Designing a minibinder against the C2 domain of Tensin-2

The exposed strands of a protein pose a mixed chemical problem. Here, aromatic and aliphatic side chains lie among serines, charged residues and polar backbone groups, so a binder has to cover the nonpolar surface while making up for any hydrogen bonds to water that it displaces. The target is the C2 tensin-type domain of mouse Tensin-2.

Target sequence: SSPLFLHYVFVPVLPAFEPNTGFQPFLKIYQSMQLVYTSGVYRIAGPGPQQLCISLEPALLLKGDVMVTCYHKGGQGTDRTLVFRVQFHTCTIHGSRLTFPKDQLDEAWADERFPFQASVEFVFSSS

Starting binder sequence: EIEELSEKFESEAEAREFLERLRREGARLPVRVRLDAKNADRFMRFIYLLGGVRFRLSRDPETGLLIIELRAFRRRRR

Backbone model:
């Protein structure tokens, strides 16, 4: 199948965090088990739901097996906490969007800090 | 035949107003909007905030511009 350019990752409803810790997400993306992208660390303050929108510029060319992990870089230490993980193969993508509802997100599916309508969406263009 | 538009935005408010205008004109879909990467970022953020937007994203190989083909608007529901 043809490679795809990944342009955006959207997380429209973020997990609720305690008021004084916030949420500090960052992504790592692997292609065929090799790291090909790491985002900067975002800081999302406050207890209410907020949106995370990551623009990849330049867009990331992907083909085959992809794993996307999101971590929280906690404020109390140097370690990171896995927030969600998804895996997909680019040949299964038939449009510009790939959406994972909460129940299809590793780790997050059982995390009560995520509201039930949480999702992660990836936006591609073809090469 | 599909209407194509080229746009540049100077602010977040301009991108939002443009998308809202296109939403009101939904009976004329599909529409292709040609944007550079910076303006595409702004536009895509509002597409996602608005919700219920069906689209396809492509890249013009000759110009490098992003083409967002808006295919339908649906009312966002709670």

The binder has 78 residues and meets the target mainly through its second helix and third strand. All structures and rankings here are computed predictions, with no experiment behind them. Each variant is made from the best design so far and compared with it, and every replacement is in the binder.

Variant 1. The replacements are Leu49 to Gln in helix 2 and Leu66 to Ile in strand 4. Leu49 rests against the target's Gln51, and Leu66 against its His7. The variant ranks lower than the start, and no reliable binding arrangement is predicted. Added polarity at 49 or altered branching at 66 could be responsible, but their effects cannot be separated.

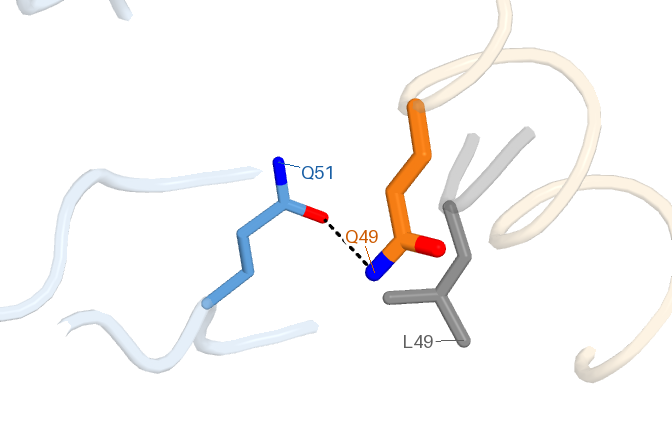
Leu49 to Gln beside target Gln51, with the old side chain in gray, the new one in orange and target residues in blue. Dashes in these pictures mark polar contacts in a single prediction; some don't hold up in repeat predictions, and the text doesn't count them.

Variant 2. This combines Phe46 to Ala, Leu49 to Tyr, Arg59 to Phe and Leu66 to Tyr. Phe46 has no lasting target contact, the leucines meet target Gln51 and His7, and Arg59 grazes target Phe5 and Ser125. The ranking is about level, so the starting design stays. Phe59 lies against target Phe5 and His7 and makes a backbone hydrogen bond with Ser126, while Tyr66 hydrogen bonds to His7. Elsewhere the binder gains bonds to target Ser55 and Val11 but loses others to Tyr8 and Arg97, and Tyr49 hardly reaches Gln51. Gains and losses may cancel.

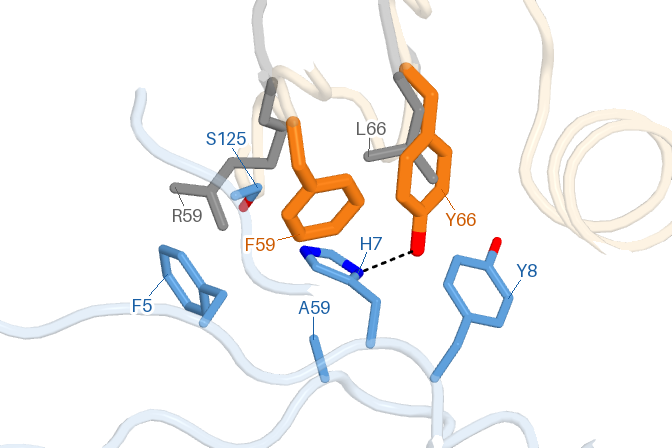
Arg59 to Phe and Leu66 to Tyr, with target Phe5, His7, Tyr8 and Ser125.

Variant 3. Met44 to Leu comes with Arg56 to Tyr, Arg59 to Thr and Leu66 to Glu. Met44 sits on the target's Tyr8, Phe10 and Val123, the arginines make only glancing contact, and Leu66 leans on target His7. The result ranks lower, with no dependable placement on the target. Leucine may fit the nonpolar patch less well than the longer, more flexible methionine, though any of the replacements could contribute.

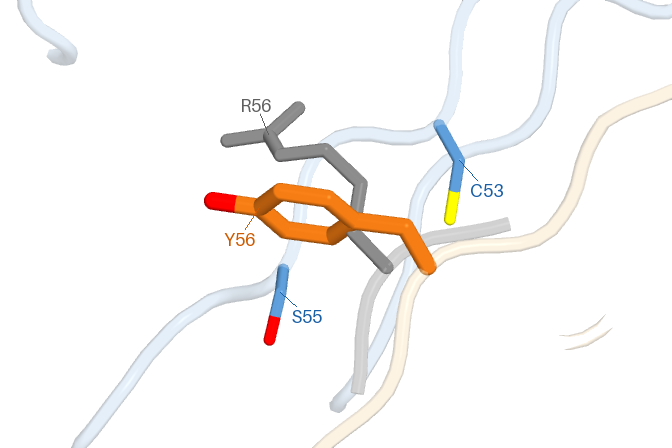
Arg56 to Tyr with target Cys53 and Ser55, the old binder superimposed on the new pose.

Variant 4. The only replacement is Ala40 to Ile, at a helix position whose backbone hydrogen bonds to target Tyr8. It ranks lower, and the modelled complex becomes uncertain. Isoleucine offers the same backbone groups, so the side chain is the likely cause: it may crowd Tyr8, and its branching suits a helix less well.

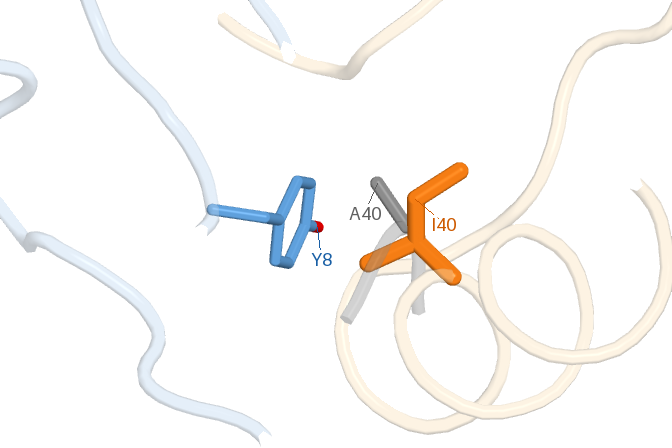
Ala40 to Ile next to target Tyr8.

Variant 5. Strand 3 receives Arg54 to Asp and Leu57 to Thr. Arg54 only brushes target Arg97, whereas Leu57 nestles against target His7, Phe124 and Ser125 and bonds through its backbone to Ser96. This pair ranks lower and yields no trustworthy contacts. The smaller, more polar threonine may leave leucine's place underfilled, although an effect of Asp54 cannot be excluded.

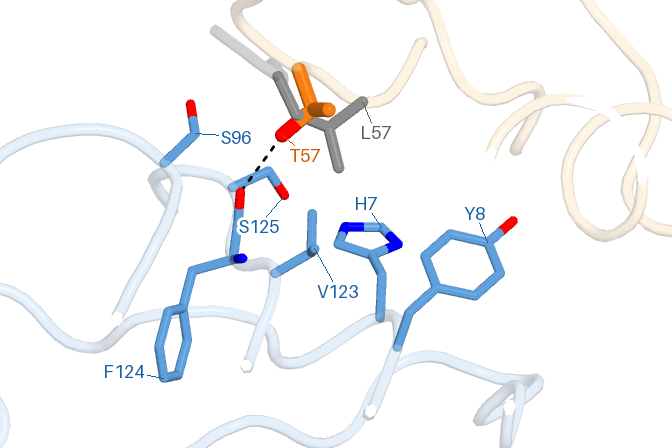
Leu57 to Thr among target His7, Tyr8, Ser96, Val123, Phe124 and Ser125.

Variant 6. Arg56 to Glu reverses the charge of a strand residue that skims the target's His94, Gly95 and Ser96. The variant ranks higher and becomes the best design so far. Glu56 hydrogen bonds to both the backbone and the side chain of Ser96, and binder Leu57 now reaches target Val123. A carboxylate can accept hydrogen bonds from this loop, as arginine's side chain cannot. That probably outweighs the loss of Ala40's bond to target Tyr8 and of Leu49's contact with target Gln51.

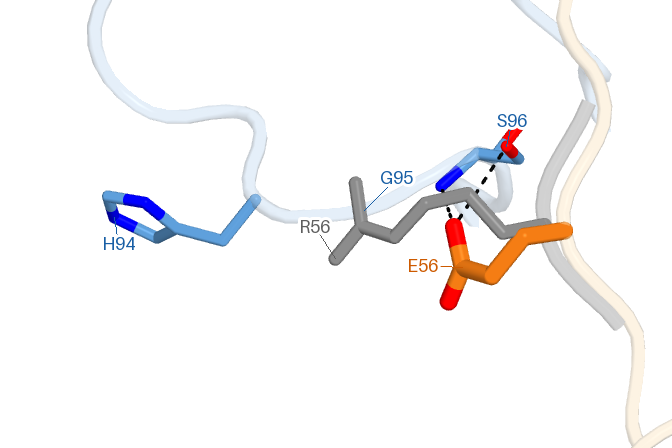
Arg56 to Glu beside target His94, Gly95 and Ser96.

Variant 7. With Glu56 carried forward, Asn39 to Ser alters a helix residue that has no regular partner on the target. The ranking hardly moves, and the replacement is not kept. Ser39 likewise stays out of the interface, which may explain the tolerance. Binder Asp41 loses some contact with target Tyr8, and Tyr48 its hydrogen bond to target Glu121, at no evident cost.

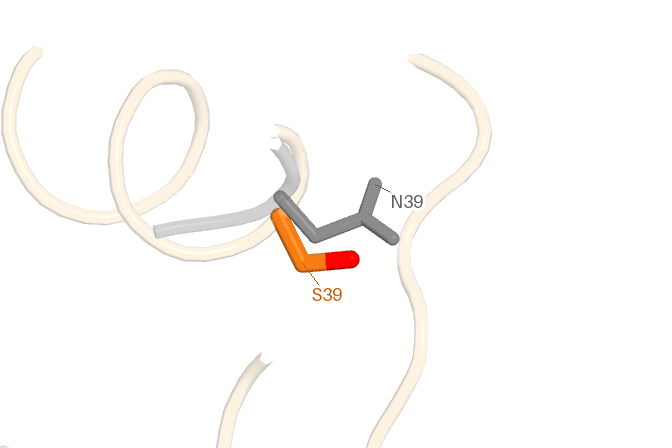
Asn39 to Ser, with no target residue near enough to draw.

Variant 8. Ala40 to Met is paired with Leu57 to Tyr. Ala40 now just grazes target Tyr8, while Leu57 fits against target His7, Val123 and Ser125. The variant ranks far lower, without a credible bound arrangement. Both replacements add bulk where the chains approach closely, so crowding at either position is plausible.

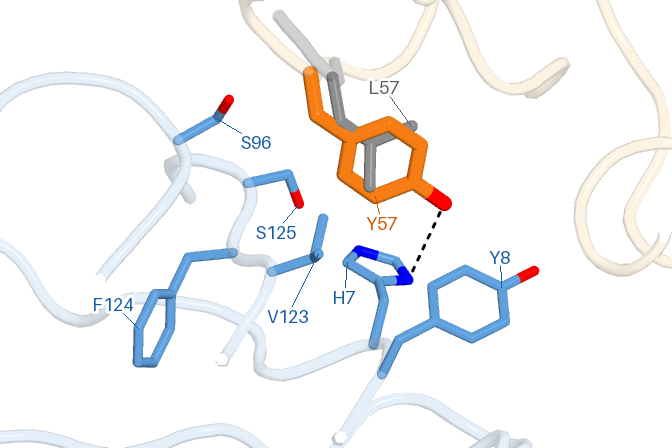
Leu57 to Tyr with target His7, Tyr8, Ser96, Val123, Phe124 and Ser125.

Variant 9. The replacements are Ala37 to Asn, Phe55 to Gln, Leu57 to Thr and Ser58 to His. Ala37 and Ser58 touch the target only lightly, Phe55 covers its Arg97 and Val123, and Leu57 meets its His7, Val123 and Ser125. This set ranks far lower, and the binder's position is unresolved. A likely contributor is the exchange of hydrophobic side chains at 55 and 57 for polar ones, which are costlier to bury.

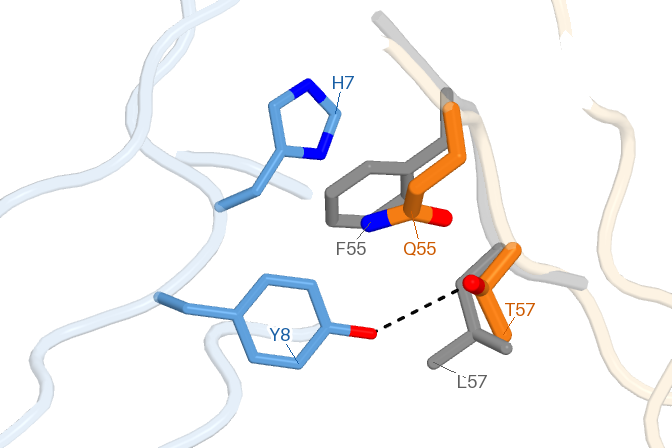
Leu57 to Thr and Phe55 to Gln with target His7 and Tyr8, the old binder overlaid on the new pose.

Variant 10. Here Ala40 to Tyr joins Asp41 to Ser, Phe55 to Tyr and Leu66 to Asn. Ala40 lies at the edge of target Tyr8, and Asp41 hydrogen bonds to that residue and to Ser55. Phe55 contacts target Arg97 and Val123, and Leu66 target His7. The design ranks far lower, leaving no interface that can be read with confidence. Serine may lack the reach and charge to stand in for aspartate, and tyrosine may be too large at 40, but neither is tested alone.

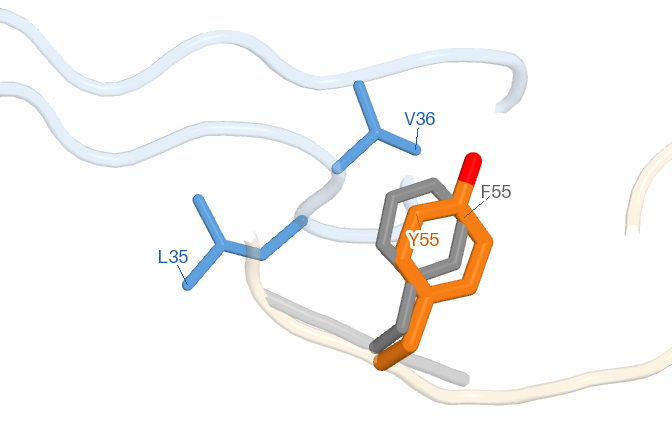
Phe55 to Tyr with target Leu35 and Val36, the old binder superimposed on the new pose.

Variant 11. Leu29 to Pro changes a loop residue with no stable target contact, and Glu56 to Arg changes the partner of target Ser96. Together they rank far lower, with no reliable complex predicted. The earlier comparison of arginine and glutamate points to the missing carboxylate, and proline may add a penalty by constraining the binder's loop.

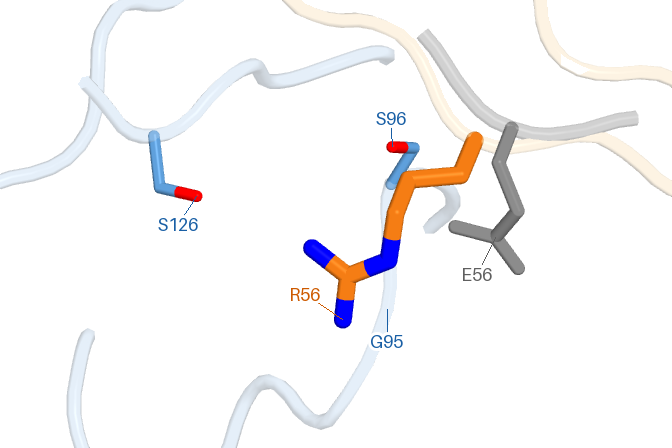
Glu56 to Arg with target Gly95, Ser96 and Ser126.

Variant 12. Ala37 to Lys and Ser58 to Lys lengthen two small residues. Ala37 brushes the target's Tyr8 and Glu57, and Ser58 its Ser125. The variant ranks far higher, and both lysines are carried forward. Lys37 hydrogen bonds to target Ser55 and the backbone of Leu56 and lies along Glu57, whose negative charge should complement it. Lys58 still only skims Ser125. The contacts suggest that Lys37 matters more, though no variant isolates it.

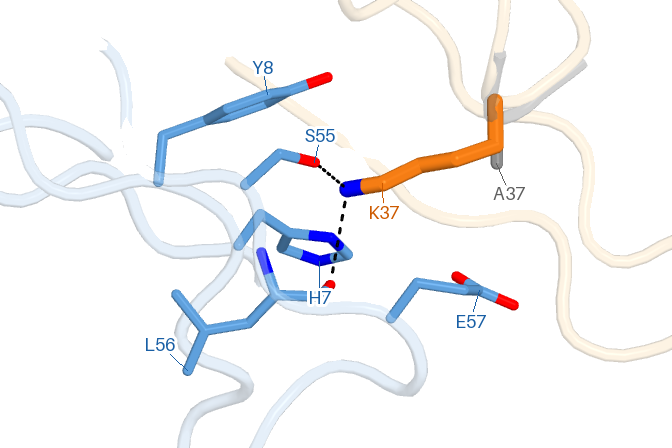
Ala37 to Lys with target His7, Tyr8, Ser55, Leu56 and Glu57.

Variant 13. This makes the replacements Asp41 to Trp, Tyr48 to Gln, Phe55 to Tyr and Leu57 to Gln. Asp41 bonds to target Tyr8 and Ser55. Tyr48 covers target Phe10 and Val123 and bonds to Arg97 and Glu121, while Phe55 and Leu57 also gather around Val123. The combination ranks far lower and has no well-defined place on the target. Polar pairing and nonpolar packing are probably disrupted together.

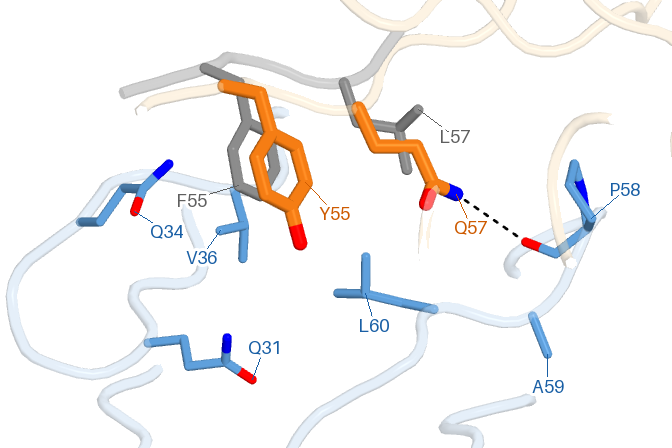
Leu57 to Gln and Phe55 to Tyr with target Gln31, Gln34, Val36, Pro58, Ala59 and Leu60, the old binder overlaid on the new pose.

Variant 14. Phe46 to Ala is combined with Arg59 to Lys, Leu70 to Ile and Arg71 to Glu. Of the old residues only Arg59 has a steady target contact, with His7. The variant ranks higher, and all four replacements pass into the best design so far. Lys59 merely grazes target His7 and Ser125, and the other three remain outside the interface. The contacts do not explain the gain.

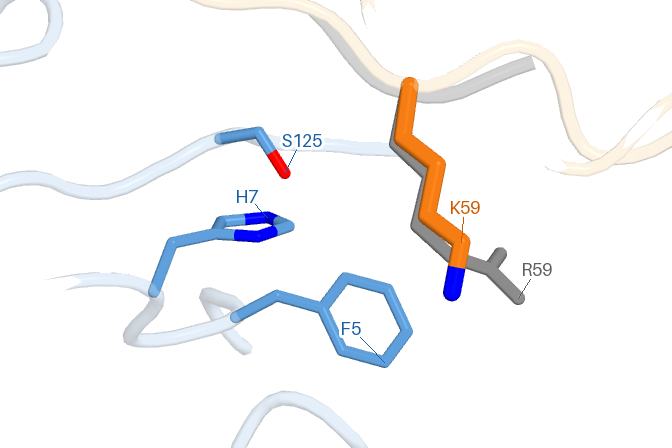
Arg59 to Lys near target Phe5, His7 and Ser125.

Variant 15. Glu56 to Asp shortens the side chain that lies on target Gly95 and bonds to Ser96. It ranks slightly lower, so glutamate stays. Asp56 keeps the hydrogen bonds but no longer rests on Gly95, and binder Leu57 loses contact with target Tyr8. The carboxylate seems to do most of the work, with glutamate's extra methylene giving a somewhat better fit.

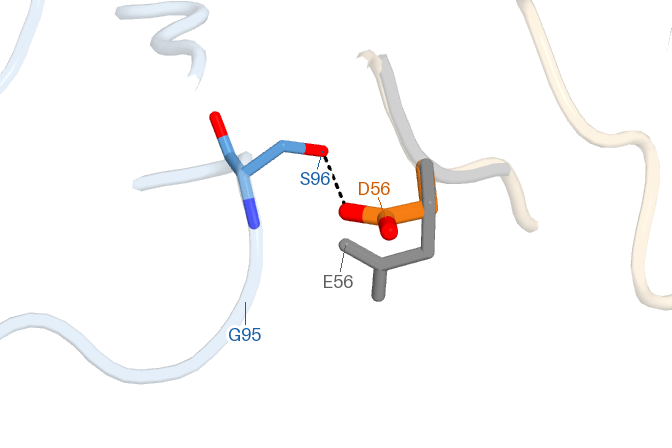
Glu56 to Asp beside target Gly95 and Ser96.

Variant 16. Helix 2 takes Lys37 to Pro and Tyr48 to Leu. Lys37 engages target Ser55, Leu56 and Glu57, and Tyr48 spans target Phe10, Glu121 and Val123. The pair ranks lower. Pro37 scarcely reaches Glu57, and Leu48 retains Phe10 and Val123 but loses Glu121. Nearby contacts shift too, with binder Leu49 taking over from Met44 against Phe10. Losing the long side chains with polar tips is a reasonable explanation, though each position's share is unknown.

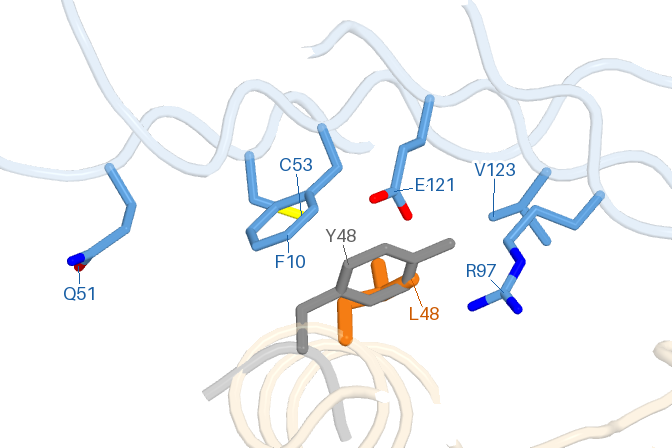
Tyr48 to Leu with target Phe10, Gln51, Cys53, Arg97, Glu121 and Val123.

Variant 17. Asp41 to Ile accompanies Arg54 to Trp. Asp41 hydrogen bonds to target Tyr8 and Ser55, while Arg54 now has no consistent target contact. This design ranks far lower, and its docking is uncertain. Isoleucine's side chain cannot bond to those hydroxyl groups, which makes position 41 the likelier cause without clearing the tryptophan.

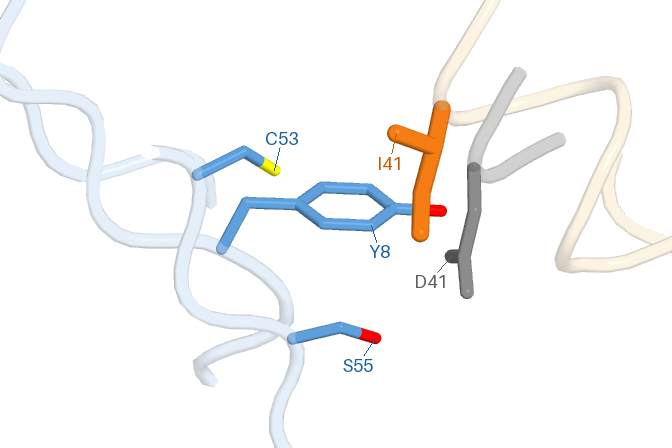
Asp41 to Ile with target Tyr8, Cys53 and Ser55.

Variant 18. The replacements are Asp41 to Met, Tyr48 to Lys, Arg54 to Trp and Lys58 to Phe. Asp41 pairs with target Tyr8 and Ser55, and Tyr48 with target Phe10, Glu121 and Val123. Arg54 and Lys58 have little or no contact. The variant ranks far lower, with no convincing model of the complex. Removing both the carboxylate and the aromatic ring from the helix probably contributes.

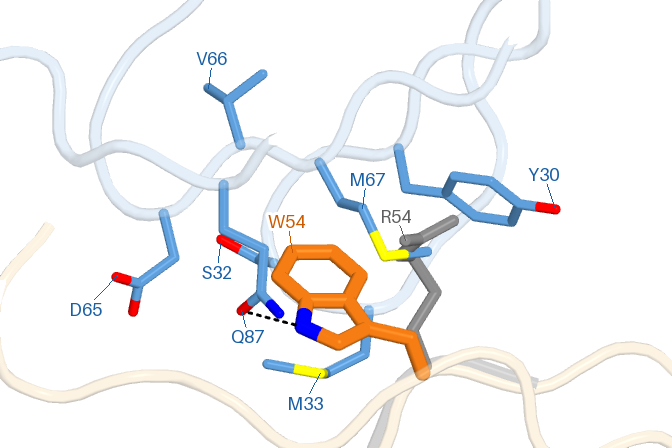
Arg54 to Trp with target Tyr30, Ser32, Met33, Asp65, Val66, Met67 and Gln87, the old binder superimposed on the new pose.

Variant 19. Lys38 to Pro alters a helix residue that makes no sustained contact with the target. The variant ranks about the same and is not kept. Pro38 also has no target partner. Proline often disrupts helices, but it may be tolerated here because it sits near the helix's beginning, where its missing amide hydrogen matters less.

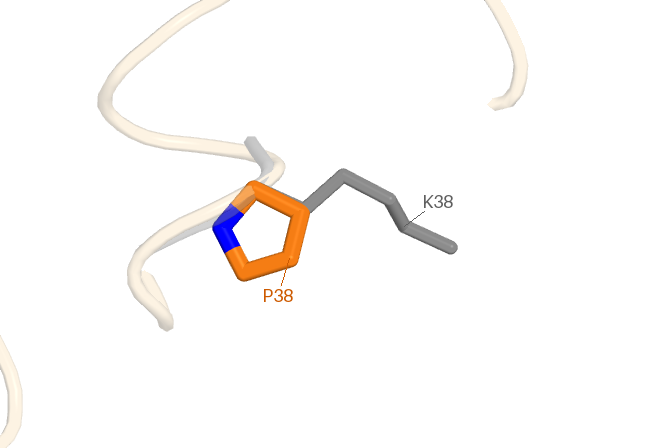
Lys38 to Pro, with no target residue near enough to draw.

The best design overall is variant 14, which ranks far higher than the start and has a confidently predicted interface. It carries Ala37 to Lys, Phe46 to Ala, Arg56 to Glu, Ser58 to Lys, Arg59 to Lys, Leu70 to Ile and Arg71 to Glu.

Final binder sequence: EIEELSEKFESEAEAREFLERLRREGARLPVRVRLDKKNADRFMRAIYLLGGVRFELKKDPETGLLIIEIEAFRRRRR

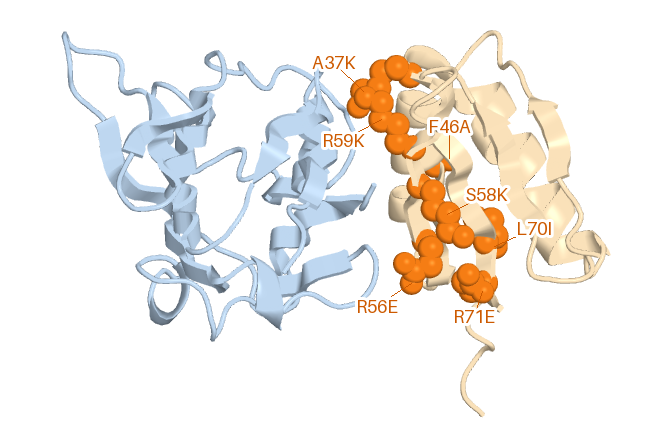
The whole final complex, with the target in pale blue, the binder in pale orange and side chains that differ from the start as orange spheres.

For this target, the predictions favor a hydrophobic center bordered by well-placed polar groups. The binder's Met44, Tyr48, Phe55 and Leu57 all meet target Val123 and between them cover His7, Tyr8 and Phe10. The preferred pattern is a flexible nonpolar chain at 44, aromatic rings at 48 and 55, and leucine at 57, although these positions are only ever changed alongside others. The backbone of binder Val53 and Leu57 adds hydrogen bonds to target Arg97 and Ser96.

Around that center, the clearest preference is for a carboxylate at binder position 56 facing target Ser96, with glutamate slightly ahead of aspartate. The predictions also favor keeping Asp41 against target Tyr8 and Ser55 and placing a long, positively charged donor at 37, near target Ser55, Leu56 and Glu57. They disfavor added bulk at 40 and arginine at 56, and every combination that replaces Asp41 or Tyr48, or puts a more polar residue at 55 or 57, ranks lower. Positions 38 and 39, which lie outside the interface, tolerate the replacements tried.